Design review of a minibinder against a Bacteroidota acyltransferase

The target is a phospholipid/glycerol acyltransferase domain-containing protein from Bacteroidota: MKRIARLILVNVFGWKIIGDFPDFKKSVLIFAPHTSYYDGLFGKLYMMKVGVHYKFLSKKELFRFPLKYFFRAYGSIPVDGSSKYINQIVELFLDSPELHILISPEGQLAKTDRWKKGFYYMATKAKVPIVVGYMDYTKKEIGVKGIIEDIGNFNEAMLKINNMYKDVKGKYPENFALDKRLSK

The starting design is a 65-residue minibinder: SLSPEEEMELIMLRLEIMMVRILEKVRESGASEDEQEKVKFRLQMEKSAVHLEMKMLLEKEKEKQ

Binder helix 1 runs from target M1 past target L45, K44, L41, Y38 and Y37, reaching the loops that carry target T35, S36 and Y172. Helix 2 covers a largely hydrophobic patch formed by target L62, P66, L67, F70, F71 and Y74.

All structures and shifts in binding here are computed, not measured. Each mutant is made from and compared with the best design so far, called the working design. Residues belong to the binder unless marked as the target's.

1. The R27P/M45L mutant's predicted hold on the target is far looser than the starting design's. R27 normally hydrogen bonds to the backbone of target T35 and lies against target Y37 and L109, while M45 covers target P66 and L67. The mutant cannot be placed reliably, so its contacts are unknown. Proline plausibly disrupts helix 1, though M45L may contribute.

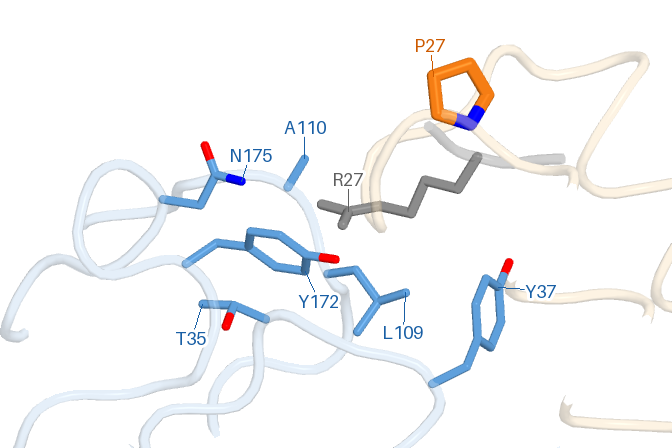
R27P laid onto the earlier pose near target T35, Y37 and L109, with the old side chain gray, the new one orange and target residues blue. Here and below, any dashes link polar atoms that lie close in one sampled model; the text goes by what most predictions agree on, which may be fewer bonds.

2. The V20Y/H51E mutant is predicted to bind far less tightly. V20 sits against target Y37 and Y38, and H51 against target Y74, but no trustworthy arrangement emerges for their replacements. Tyrosine may be too bulky at 20, or glutamate a poor partner for an aromatic ring.

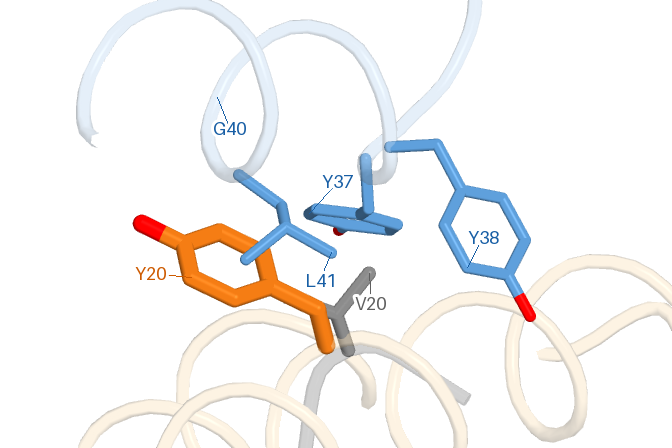
V20Y beside target Y37, Y38, G40 and L41.

3. The binder is changed by R27Q/Q44L, and predicted binding improves. Q27 keeps target Y37 but loses target T35 and L109. L44 adds target L62 to glutamine's contacts with target L67 and F71. Leucine probably suits this greasy patch well enough to outweigh the losses at 27. Both changes enter the working design.

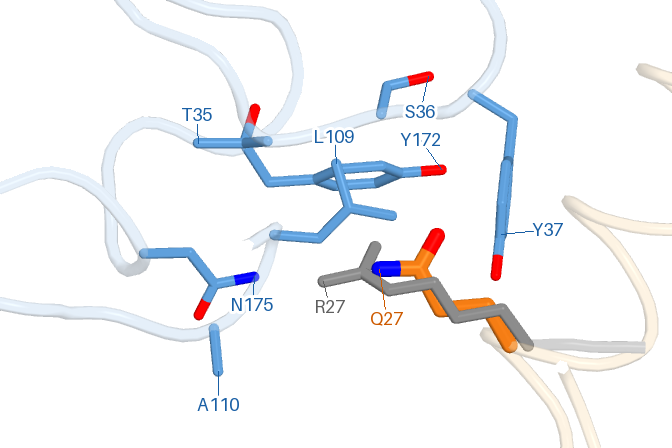
R27Q among target T35, Y37, L109 and Y172.

4. With L23V, the modelled hold is looser. Both side chains touch target Y37, but elsewhere L44 loses target F71. Valine is shorter and less favorable in a helix, so it may support the packing less well.

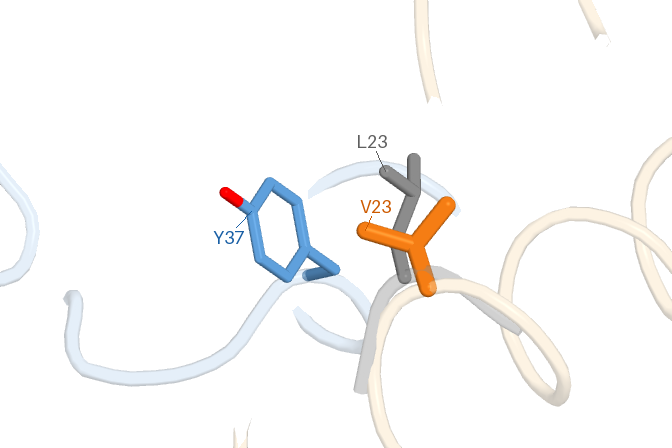
L23V next to target Y37.

5. The L10D/E33W/E37Y complex is computed to be much weaker, and its geometry is uncertain. In the working design, L10 grazes target M1, I4 and I8, E33 has no lasting partner, and E37 forms a salt bridge with target K59. Losing that bridge or putting a charge beside nonpolar residues could each be costly.

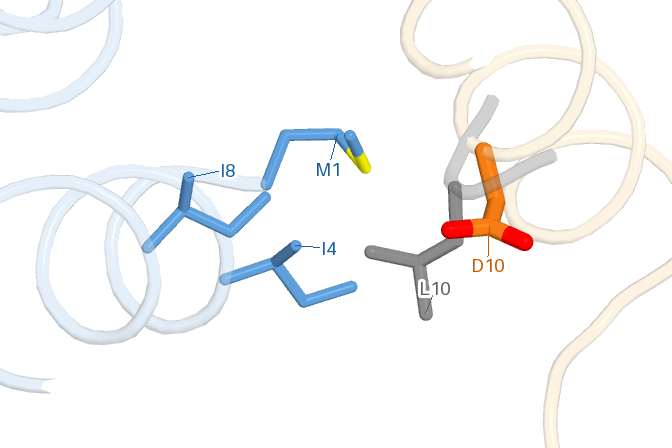
L10D near target M1, I4 and I8.

6. E6Y/E24M brings a large predicted impairment. Position 6 stays on target M1. E24 hydrogen bonds to target S36, Y172 and the Y37 backbone, and pairs with target K171, whereas M24 only nestles into the same area. The lost polar network is the likelier cause, although neither change is tested alone.

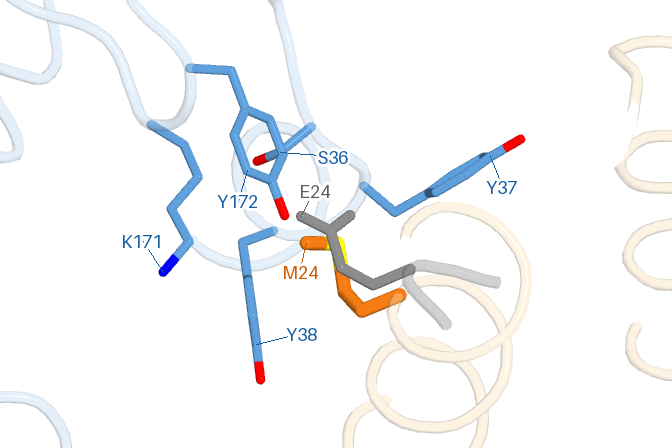
E24M among target S36, Y37, Y38, K171 and Y172.

7. The R21I/L44Y mutant's expected hold is about as firm as the working design's. Position 21 only brushes target Y38 either way. Y44 keeps target L67 and F71 and trades target L62 for F70, while F41 picks up target L62. The exchange appears even, and neither change is kept.

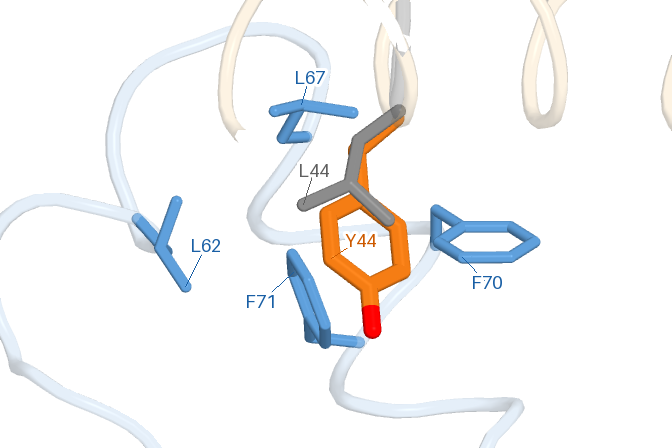
L44Y with target L62, L67, F70 and F71.

8. The L2F/V20F/R21V mutant is predicted to bind less tightly. Positions 2 and 21 keep their neighbors, target I4 and, faintly, Y38. F20 stays on target Y37 but leaves target Y38 for G40 and L41. Meanwhile I17 loses target F13, and E24 its bridge to target K171, suggesting that a ring at 20 disturbs the surrounding fit.

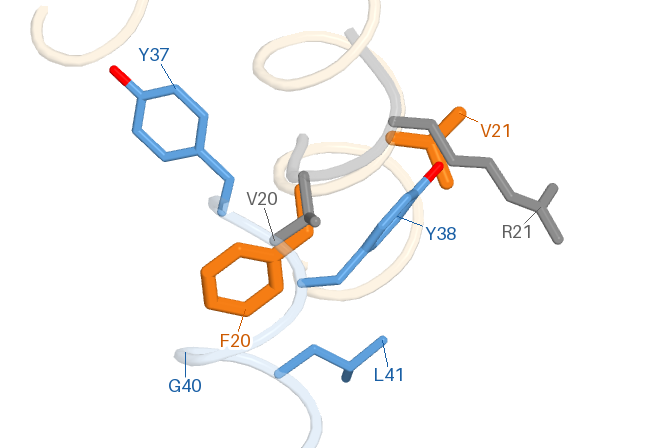
V20F and R21V beside target Y37, Y38, G40 and L41.

9. Changing the binder by L13I/E59D enhances computed binding. I13 retains target L45 and also reaches target M48, while position 59 has no stable contact before or after. Broader hydrophobic packing is a reasonable explanation, even though H51 loses a hydrogen bond to target Y74. Both changes are carried forward.

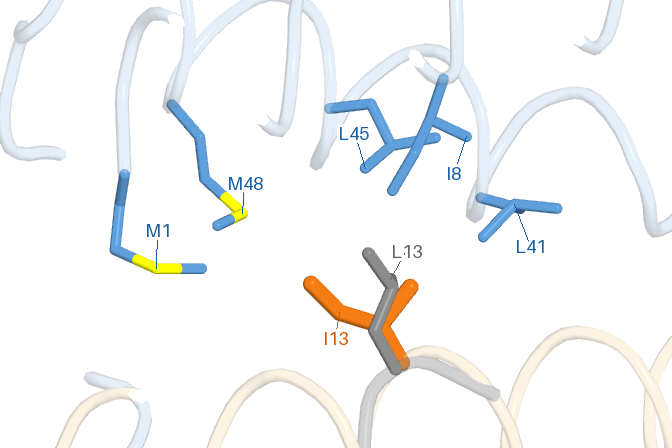
L13I among target I8, L41, L45 and M48.

10. For E6W/K47T/H51K, the predicted grip is looser. W6 touches target I4 as well as M1, but T47 gives up target F70, and K51 keeps target F70 while losing target Y74. I13 also comes away from target L45 and M48. These losses seem to outweigh new contacts made by M45, S48 and L52.

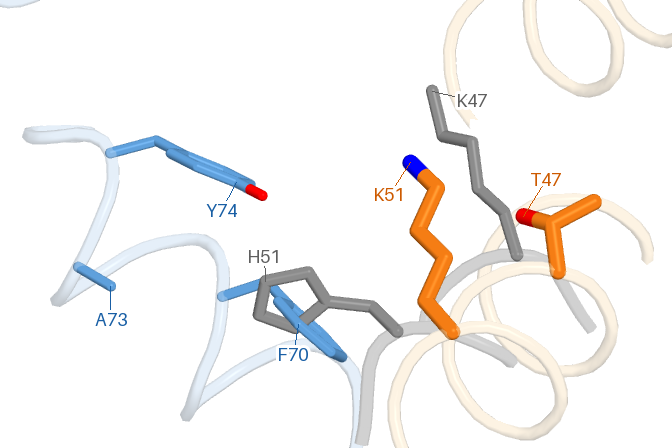
H51K and K47T near target F70, A73 and Y74.

11. The E9K/F41A complex is modelled as less tight. K9 stays on target M1 but lacks glutamate's salt bridge to target K44 and hydrogen bond to target Y74. A41 hardly reaches target L62 and L67, which phenylalanine covers. Both the charge reversal and the missing ring could matter.

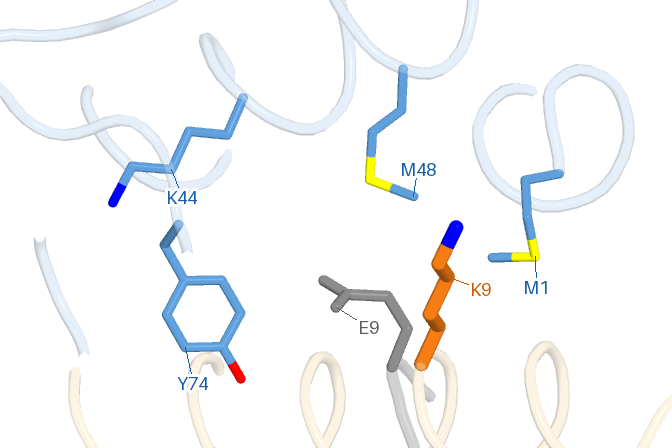
E9K with target M1, K44, M48 and Y74.

12. I17L/E28Y is expected to impair binding. L17 meets target F13 and L41, as isoleucine does. Y28 rests on target Y172 without glutamate's hydrogen bond, while E24 loses its bridge to target K171 and Q27 leaves target Y37. This points toward position 28 without excluding a cost at 17.

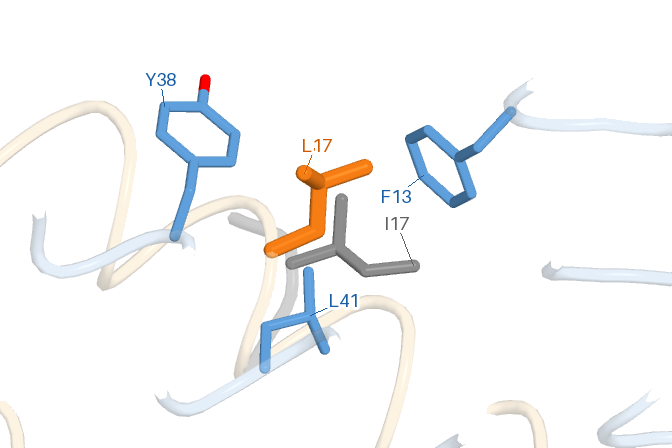
I17L beside target F13, Y38 and L41.

13. With K47M/K60E, the computed hold is essentially unchanged. Methionine lies on target F70 much as lysine does, presumably because both offer a flexible nonpolar stretch. Position 60 remains without a steady partner, and M12 gains target F70 to no evident benefit. The working design stands.

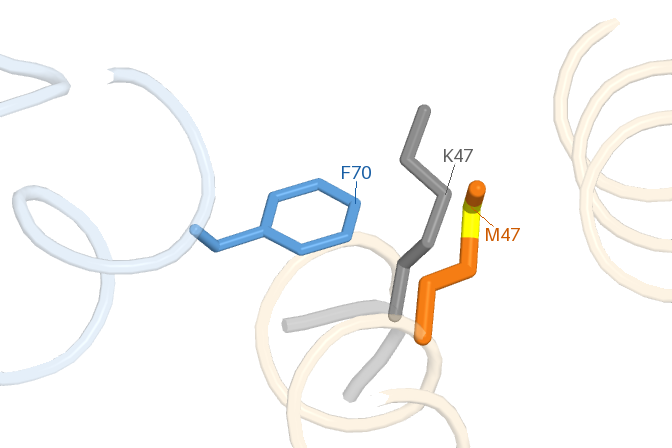
K47M against target F70.

14. The E16L/F41Y/A49Y mutant is predicted to bind more tightly. L16 keeps target L41 and replaces a salt bridge to target K44 with packing against that lysine. Y41 retains target L62 and L67, and Y49 reaches target P66, where alanine makes no lasting contact. M12 also gains target F70. Added nonpolar contact may explain the gain, but no single change can be credited. All three join the working design.

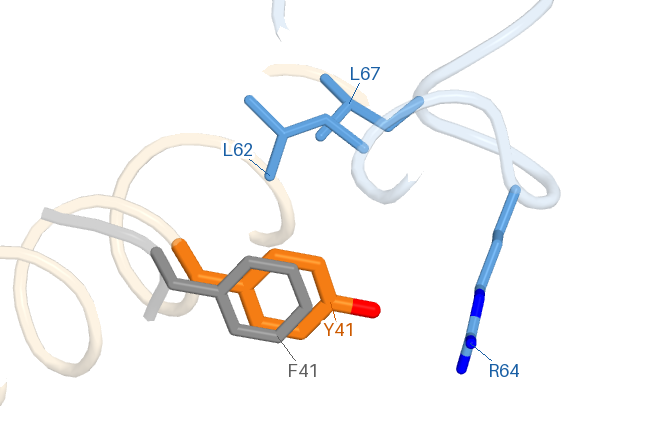
F41Y near target L62, R64 and L67.

15. E28V/L52V sharply impairs modelled binding. V28 touches target Y172 but cannot hydrogen bond through its side chain, and V52 loses leucine's light contact with target F65 and P66. The binder shifts, separating E9 from target Y74 and breaking the bridge from E24 to target K171. As with E28Y, the missing hydrogen bond is a plausible cause.

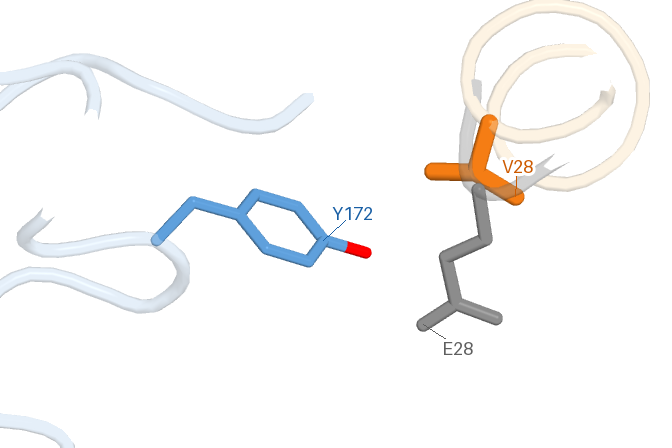
E28V next to target Y172.

16. With Q27R, the predicted hold is firmer. Glutamine touches only target Y37, whereas arginine also recovers target L109 and the hydrogen bond to the target T35 backbone. E24 gains packing against target S36 but loses its bridge to target K171. This isolated reversal favors arginine and suggests that Q44L drives the gain in mutant 3. The change is kept.

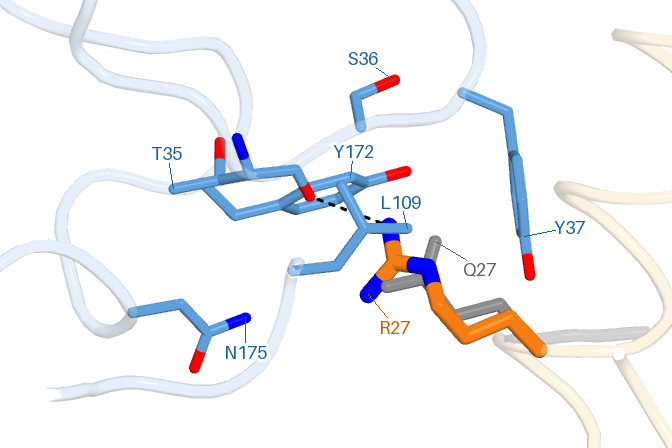
Q27R among target T35, S36, Y37 and L109.

17. The L23F/S48H complex is predicted to be far less tight. F23 still meets target Y37. H48 keeps serine's contacts with target L67 and F70 but loses target P66. Elsewhere E9 parts from target Y74, and M12 from target F70. The larger side chains may unsettle the fit, though the contacts do not fully explain so large a drop.

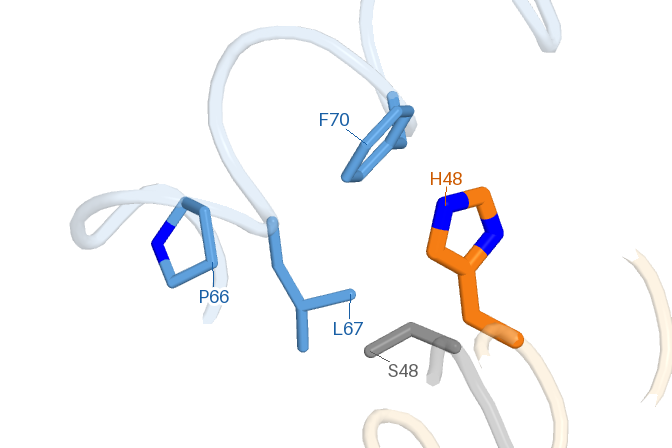
S48H with target P66, L67 and F70.

The best design overall is mutant 16, which carries L13I/E16L/F41Y/Q44L/A49Y/E59D and is predicted to bind far better than the start, with a confidently modelled interface: SLSPEEEMELIMIRLLIMMVRILEKVRESGASEDEQEKVKYRLLMEKSYVHLEMKMLLDKEKEKQ

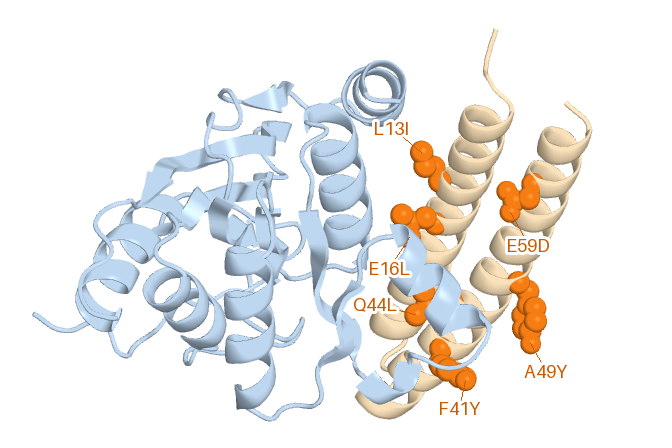
The whole final complex, with the target pale blue, the binder pale orange and side chains that differ from the start as orange spheres.

The predictions favor a hydrophobic interface with polar anchors toward its ends. On helix 1, aliphatic side chains at 13, 16 and 17 cover the area around target L41, L45 and M48, while a compact V20 and a longer L23 meet target Y37. On helix 2, leucine at 44 and aromatics at 41 and 49 suit the patch around target L62, P66 and L67. The anchors are E24, R27 and E28, which hydrogen bond to target T35, S36 and Y172, with probable support from E9 at target Y74 and E37 at target K59.

The same predictions argue against stripping those anchors, putting proline in helix 1, shortening 23 or 41, adding rings at 20, 23 or 48, and placing charges at 10 or 51. Only the preferences for arginine over glutamine at 27 and leucine over valine at 23 rest on single changes; the others are inferred from combined ones.